Side-chain swaps in a minibinder against a DUF3224 protein

The target was a DUF3224 domain-containing protein from leotiomyceta.

Target sequence: MATHKTFKATASCMSWEEDRSLTNLPRLTPATVKMGLPDFKATLTTYYSMVYLPPKAEGEKAGNAQFTFSDYLEAEDFGGLSGSLITQGRGTFDASTYRVEGRFEIVPSAGTGTLGELFQSGGSGSFGSDEKDPTKVSYEFHTV

Starting binder: SLSRKEKMEALSVEKRQAVVKELFEQGKSAQDVLVAIGKLGDELKEELAEEGFDYDEFDYSPVYDLIRELDQ

Predicted starting complex, target first:
Amino acid sequence: MATHKTFKATASCMSWEEDRSLTNLPRLTPATVKMGLPDFKATLTTYYSMVYLPPKAEGEKAGNAQFTFSDYLEAEDFGGLSGSLITQGRGTFDASTYRVEGRFEIVPSAGTGTLGELFQSGGSGSFGSDEKDPTKVSYEFHTV
Amino acid sequence: SLSRKEKMEALSVEKRQAVVKELFEQGKSAQDVLVAIGKLGDELKEELAEEGFDYDEFDYSPVYDLIRELDQ
């Protein structure tokens, strides 16, 4: 009988690569982001499709976004497990607060190592900007 | 008079605000500034811990307020 497990960690952004010269709104802009998750001894590489939106009203901050993404997570100590995962999800970015939030599925059969074995049947997760430090993102990962 | 902790907090905020201003003057985006400030925060956390301070007890809201103000 499988037991549901939850794993939590904080991510720090290491790099954010996208074409900064694009300014039209709305626009679709691919981005590649690398994050570190020290508690898992892990890196997370995310491939975003960012949809940046015009301001909601005159005078409001432009550049709110909706996005989809795929993640590649590599970990040496994910709750004592090691290996990799692939995720797919969606989320939002708030340009006035710089906060992100989102949800994802952990792709079945796409992982490696003991970590991939734990998530062989898939899983899910979520993330949101840290309440105290908007440069940090809190992640949760759930087994099936 | 200000305590040693309060003096260190003020210096940490001023240092980070100076970096924010410099990066925006260079034409960096708010996202680039946030990445840089996060990295600086990680470095300062180590330095402050060596001096006996807990980075997480400091109020950094003035740094993030400045980013929002300069981000047109």

All structures and outcomes here came from a predictive model, and none was measured in an assay.

1. G38Q/D42N scored far below the starting design. On binder helix 2, Gly38 had only grazed target Thr135 and Lys136, while Asp42 formed a salt bridge with that lysine. The mutant could not be placed reliably on the target. Added bulk at 38 and the lost charge at 42 were both plausible causes.

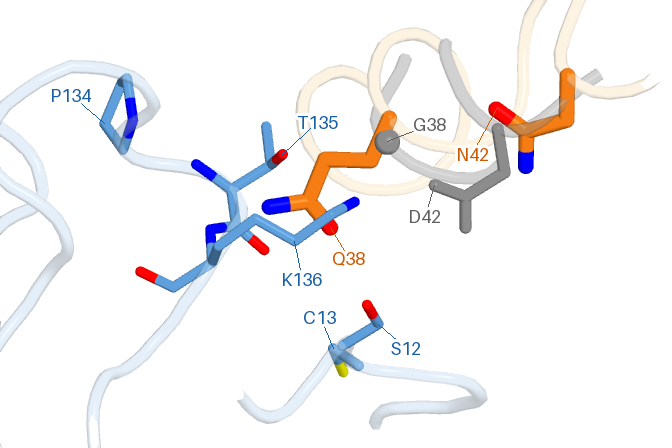
G38Q/D42N laid onto the earlier pose, with old side chains gray, new ones orange, and target residues, including Thr135 and Lys136, blue. Dashes in these pictures mark polar contacts in a single prediction; only those that persist from model to model count as bonds in the text.

2. D32E/Y64F left computed binding about level and was not kept. Binder Glu32 preserved the salt bridge to target Arg20. On helix 3, removing the Tyr64 hydroxyl cost a hydrogen bond to target Asp133, but the ring stayed against Pro134 and also reached Thr135. Binder Asp71 lost a backbone hydrogen bond to target Lys61.

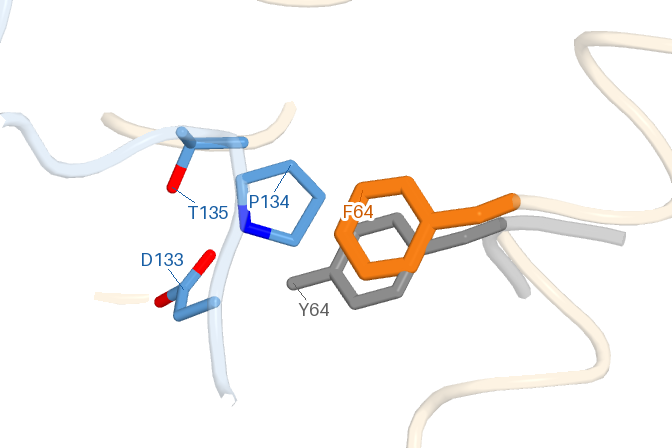
Y64F beside target Asp133, Pro134 and Thr135.

3. G38D/R68I was expected to hurt badly. Binder Arg68 had rested against target Tyr98, and the mutant gave no trustworthy pose. Isoleucine may have lacked the reach for that ring, or aspartate at 38 may have crowded the target loop carrying Thr135 and the acidic Asp133.

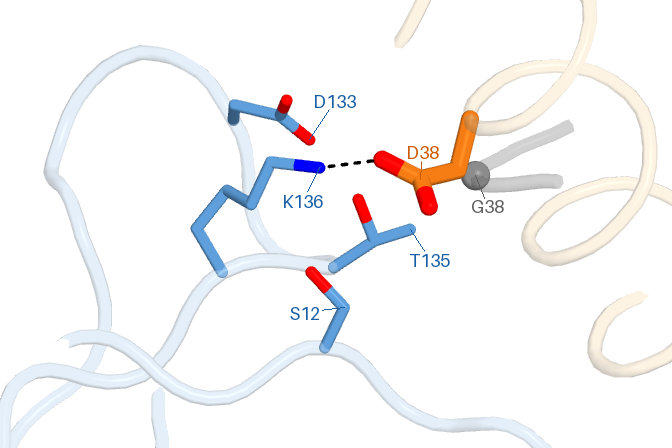
G38D with target Asp133, Thr135 and Lys136.

4. With V35F/Q72I, the modelled interaction got much weaker. Binder Val35 had sat against Cys13 on a target strand, whereas the terminal Gln72 only brushed target Lys61. An oversized ring at 35 seemed the likelier problem, although the complex was too uncertain to confirm it.

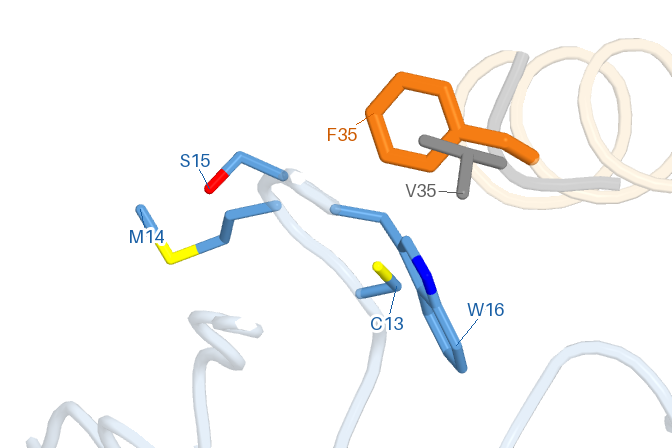
V35F alongside the target strand from Cys13 to Trp16.

5. Q31R/L34E underperformed severely in silico. Binder Gln31 had lain against target Trp16, and Leu34 against target Tyr98 and Thr135. No dependable binding mode remained. Burying a carboxylate in place of leucine is usually costly, though the longer, charged Arg31 could also have contributed.

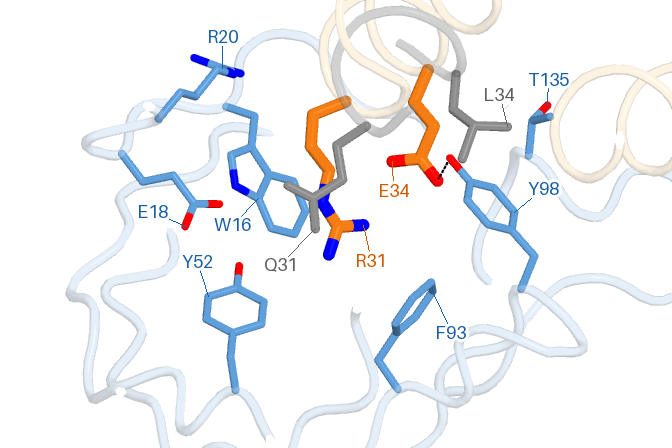
Q31R/L34E among target Trp16, Tyr52, Tyr98 and Thr135.

6. Computed binding fell steeply for Q31E/L34H/Y64L/D71Y. The swaps altered the binder's contacts with target Trp16 and Tyr98, removed the ring lying on Pro134, and took away the acid paired with Lys61. With so much changed and no clear pose, no single swap could be blamed.

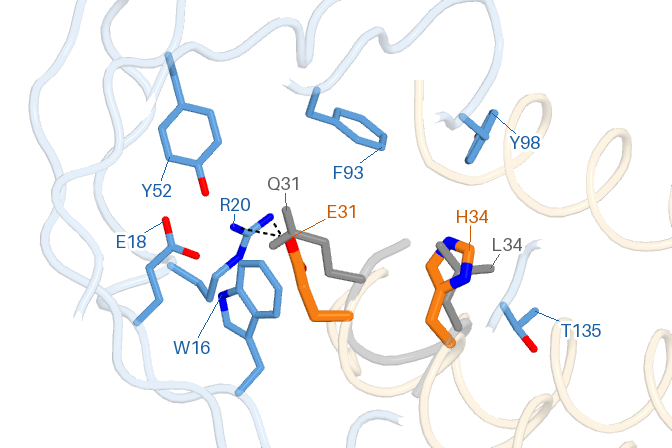
Q31E/L34H with target Trp16, Tyr52, Tyr98 and Thr135.

7. S29E/D32F scored far below the working design, which was still the starting sequence. Both binder positions had engaged target Arg20, Ser29 through a hydrogen bond and Asp32 through a salt bridge. The model could not settle on a placement, perhaps because larger side chains fitted this polar patch poorly.

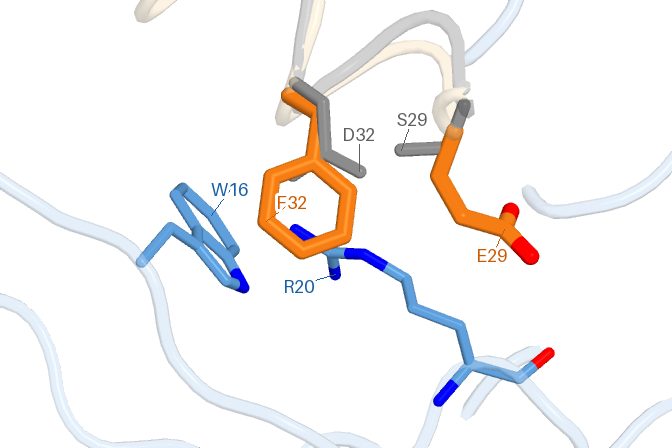
S29E/D32F laid onto the earlier pose near target Trp16 and Arg20.

8. Y64F/I67L outperformed the start in silico and became the working design. Binder Phe64 traded the hydrogen bond to target Asp133 for packing along Asp133, Pro134 and Thr135, and Leu67 stayed on target Tyr98. Binder Arg16 gained a salt bridge to target Asp133, Ile37 reached target Thr135, and Asp42 hydrogen-bonded to target Ser12, although Val35 left target Cys13. Since Y64F had brought no gain in mutant 2, leucine's different branching may have helped helix 3 settle, alone or together with Phe64.

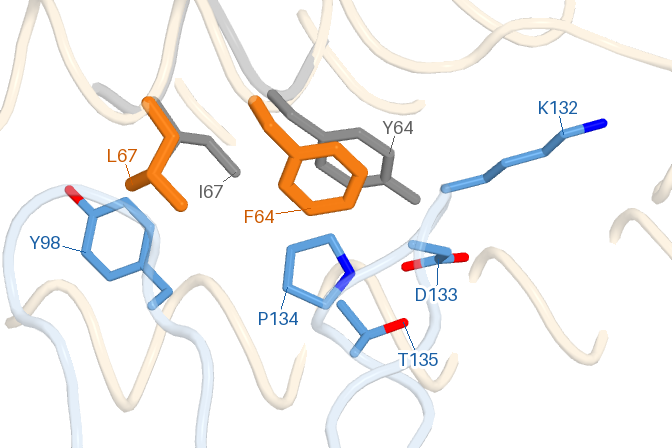
Y64F/I67L with target Tyr98 and the loop from Lys132 to Thr135.

9. R16K/D32F made the modelled interaction far weaker. Binder Arg16 and Asp32 had formed salt bridges with target Asp133 and Arg20, respectively, and the mutant had no credible pose. D32F was shared with mutant 7, which cast suspicion on an aromatic ring at 32.

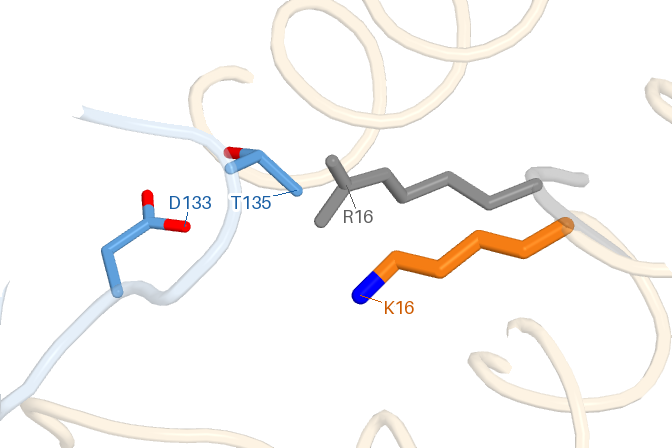
R16K near target Asp133 and Thr135.

10. R16K/F64Y scored on a par with the working design and was set aside. Binder Lys16 lost the bridge to target Asp133, while Tyr64 recovered its hydrogen bond there. Hydrogen bonds from binder Asp42 and Tyr55 also disappeared. Lysine thus looked tolerable at 16, pointing further toward D32F as the trouble in mutant 9.

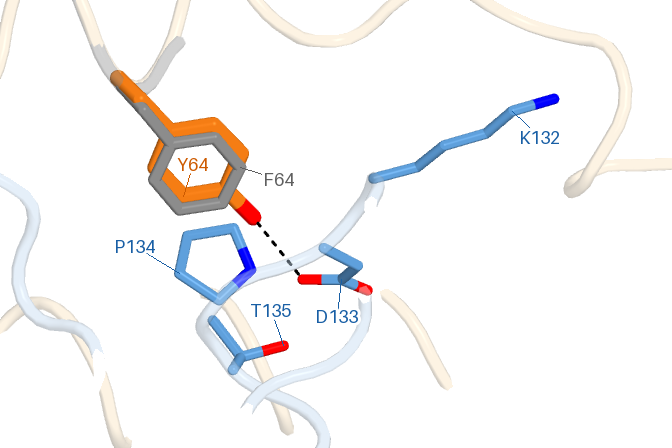
F64Y beside target Asp133, Pro134 and Thr135.

11. For D32Y/L34F/L67F/D71L, computed binding dropped sharply. The binder lost the acids that had paired with target Arg20 and Lys61, and the leucines against target Tyr98 became larger rings. Its placement was unreliable, so crowding and lost charge pairing were only likely explanations.

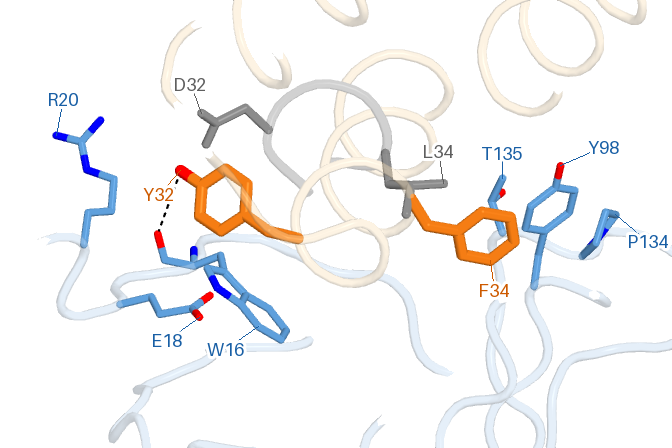
D32Y/L34F with target Trp16, Arg20, Tyr98 and Thr135.

12. D32N/L34I scored above the working design, and both swaps were carried forward. Binder Asn32 gave up the salt bridge to target Arg20 and hydrogen-bonded to the backbone of Trp16 instead. Ile34 kept target Tyr98 and added Thr135. Binder Ala30 and Val35 regained packing on target Tyr98 and Cys13, respectively. A closer fit of helix 2 may have outweighed the polar contacts lost by binder Arg16, Ser29 and Asp42, along with the approach of Asp42 to the like-charged target Asp133.

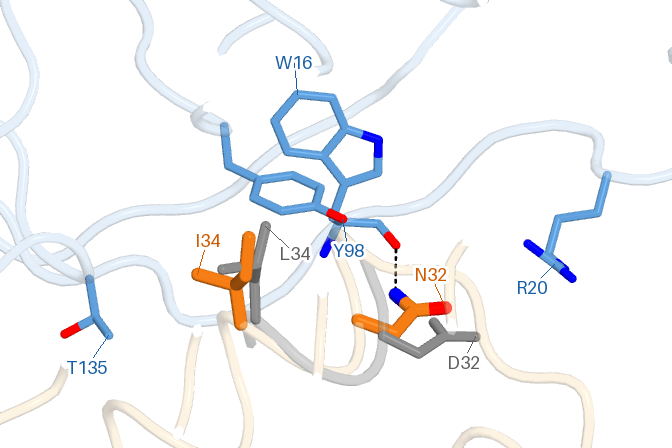
D32N/L34I with target Trp16, Arg20, Tyr98 and Thr135.

13. G38A/L70F underperformed by a wide margin in silico. Binder Ala38 now pressed on target Thr135, while position 70 had no lasting contact before or after. Binder Asn32 and Lys39 lost their hydrogen bonds to the backbone of target Trp16 and Met14. Even a methyl group may have levered helix 2 off that strand, though an indirect effect of Phe70 could not be excluded.

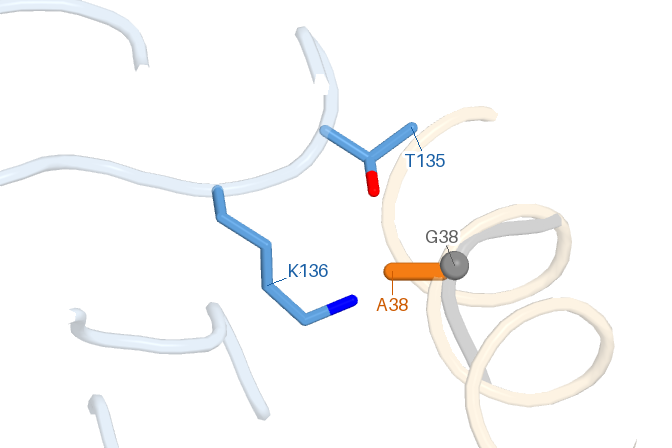
G38A next to target Thr135 and Lys136.

14. Computed binding went down with N32Q/G38A/E57D/L67I. Binder Gln32 kept the backbone bond to target Trp16 and Ile67 stayed on target Tyr98, but the shorter Asp57 no longer reached target Lys132. Ala38 again met target Thr135, which binder Ile34 and Ile37 now left, and Lys39 again lost its bond to target Met14. The repetition suggested that alanine acted as a wedge.

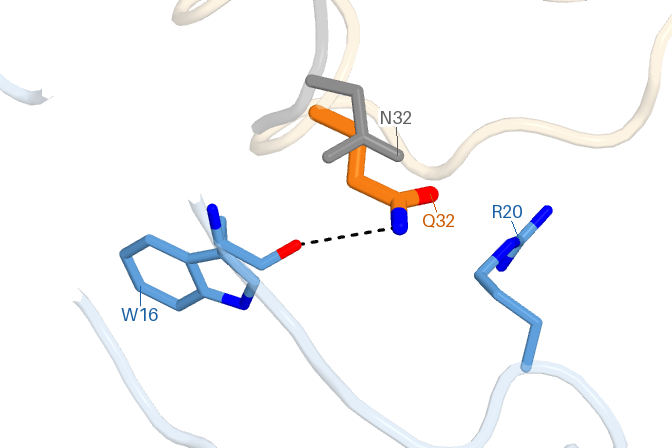
N32Q near target Trp16 and Arg20.

15. L2M/E43I was expected to hurt a great deal. Neither binder position touched the target consistently, before or after. Elsewhere, binder Ala30 left target Tyr98 and Tyr60 left target Pro134, while binder Arg16 and Tyr55 gained polar contacts with target Asp133. These mixed shifts did not explain so large a drop.

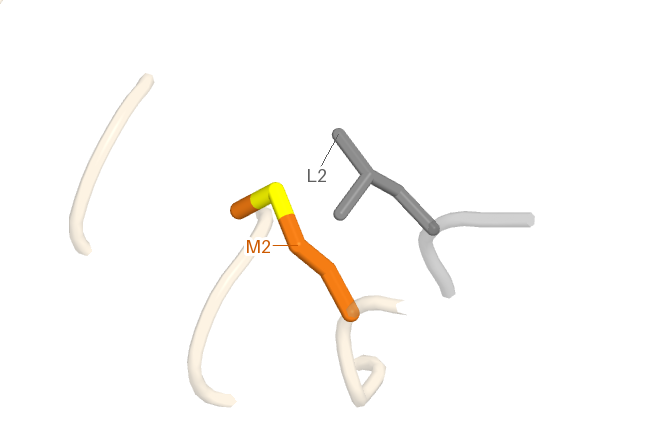
L2M, with no target residue close enough to draw.

16. I37Y/K39Y/E57Q/F64W scored far below the working design. Binder Ile37, Glu57 and Phe64 had lined the target loop from Lys132 to Thr135, and Lys39 had held the backbone of target Met14. No convincing complex emerged, possibly because the bulky new aromatics overfilled the interface.

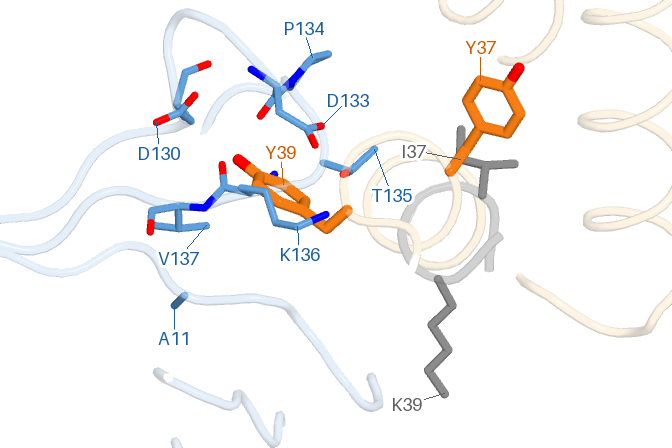
I37Y/K39Y laid onto the earlier pose, with target Asp133 through Val137.

17. The modelled interaction weakened greatly with V35T/E57D/Y60L/L67V. Binder Thr35 retained target Cys13 but lost Met14, Asp57 fell short of target Lys132, and Leu60 gave up the tyrosine's packing on target Pro134 and Thr135. Val67 still met target Tyr98, but binder Phe64 no longer did. The swaps together seemed to thin the packing across the site.

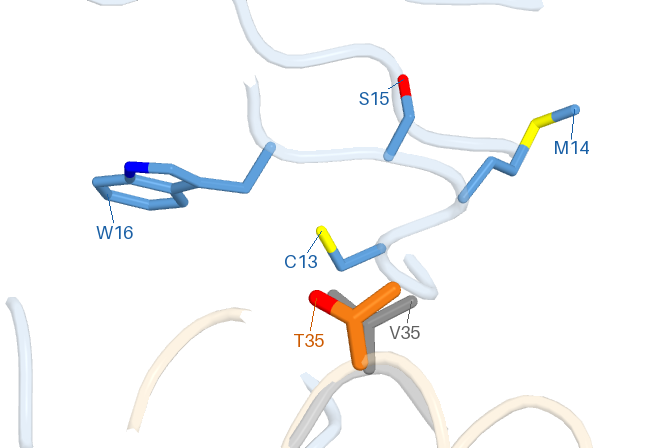
V35T alongside target Cys13, Met14, Ser15 and Trp16.

18. S12T/R16L made little difference to computed binding, so the working design stood. Both positions lay on binder helix 1, with no persistent target contact before or after. Binder Tyr60 picked up packing against target Asp133, without an evident benefit.

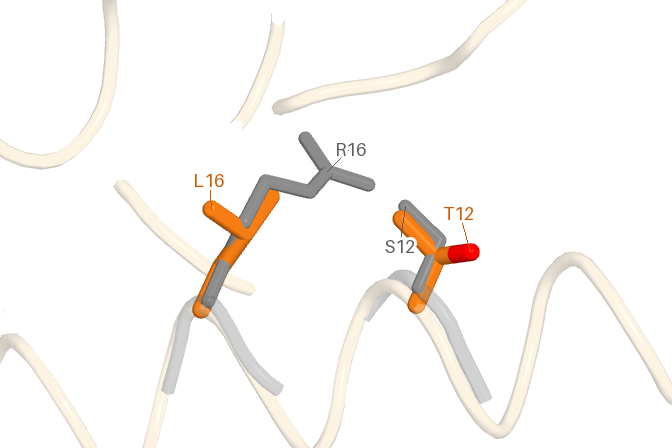
S12T/R16L on the binder, with no target residue near enough to show.

19. S12T/R16L/E43I/P62G outperformed the working design in silico, and all four swaps were kept. None of these binder positions contacted the target steadily, and the gain of binder Tyr60 on target Asp133 had also appeared in mutant 18. That comparison pointed to E43I and P62G, singly or together, although E43I had been part of the steep drop in mutant 15. Replacing a proline might have relaxed helix 3, but the contacts did not explain the improvement.

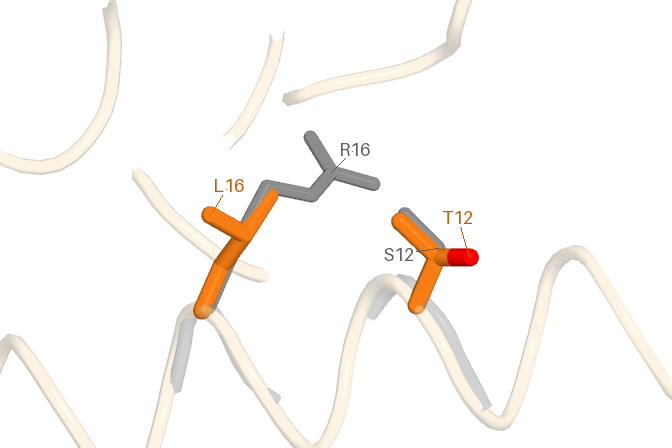
The S12T/R16L swaps of this mutant, with no target residue within drawing range.

Mutant 19 was the best design overall, with predicted binding far above the start. It carried S12T/R16L/D32N/L34I/E43I/P62G/Y64F/I67L.

Final binder: SLSRKEKMEALTVEKLQAVVKELFEQGKSAQNVIVAIGKLGDILKEELAEEGFDYDEFDYSGVFDLLRELDQ

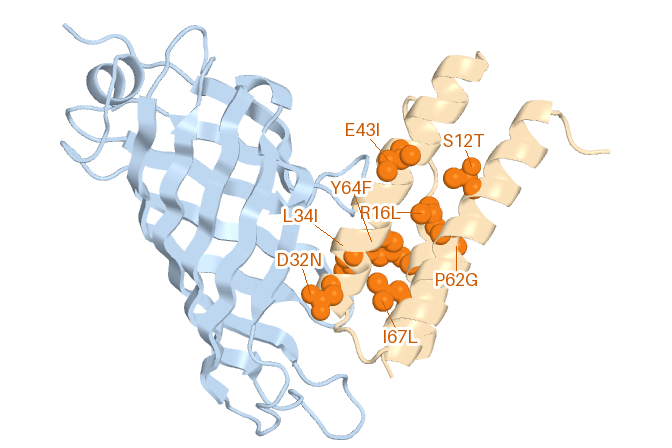
The final complex, with the target pale blue, the binder pale orange, and side chains that differ from the start as orange spheres.

For this target, the predictions favored closely fitted, moderately sized nonpolar side chains around Tyr98. Binder Ala30, Ile34, Phe64 and Leu67 gathered there, joined by Arg68 and by Asp71, whose carboxylate hydrogen-bonded to the tyrosine and paired with target Lys61. The target loop around Pro134 and Thr135 suited rings at binder positions 60 and 64, with Ile37 alongside. Phenylalanine and tyrosine both appeared acceptable at 64. At the loop's charged edges, binder Asp42 paired with target Lys136 and binder Lys45 with target Asp133.

Along the target strand from Cys13 to Trp16, the predictions favored a compact valine at binder position 35 and backbone hydrogen bonds from Asn32 and Lys39. Binder Gln31 lay against target Trp16 and bonded to Tyr52. Position 32 suited a polar side chain, but its salt bridge to target Arg20 was dispensable.

The predictions went against every mutant that replaced binder Gly38, put an aromatic at 32, 34 or 35, introduced charge at 31 and 34, or trimmed several packing residues at once. Because those swaps always came with others, they were warning signs and not isolated effects. Swaps away from the interface also moved computed binding in both directions, so they could not be assumed neutral.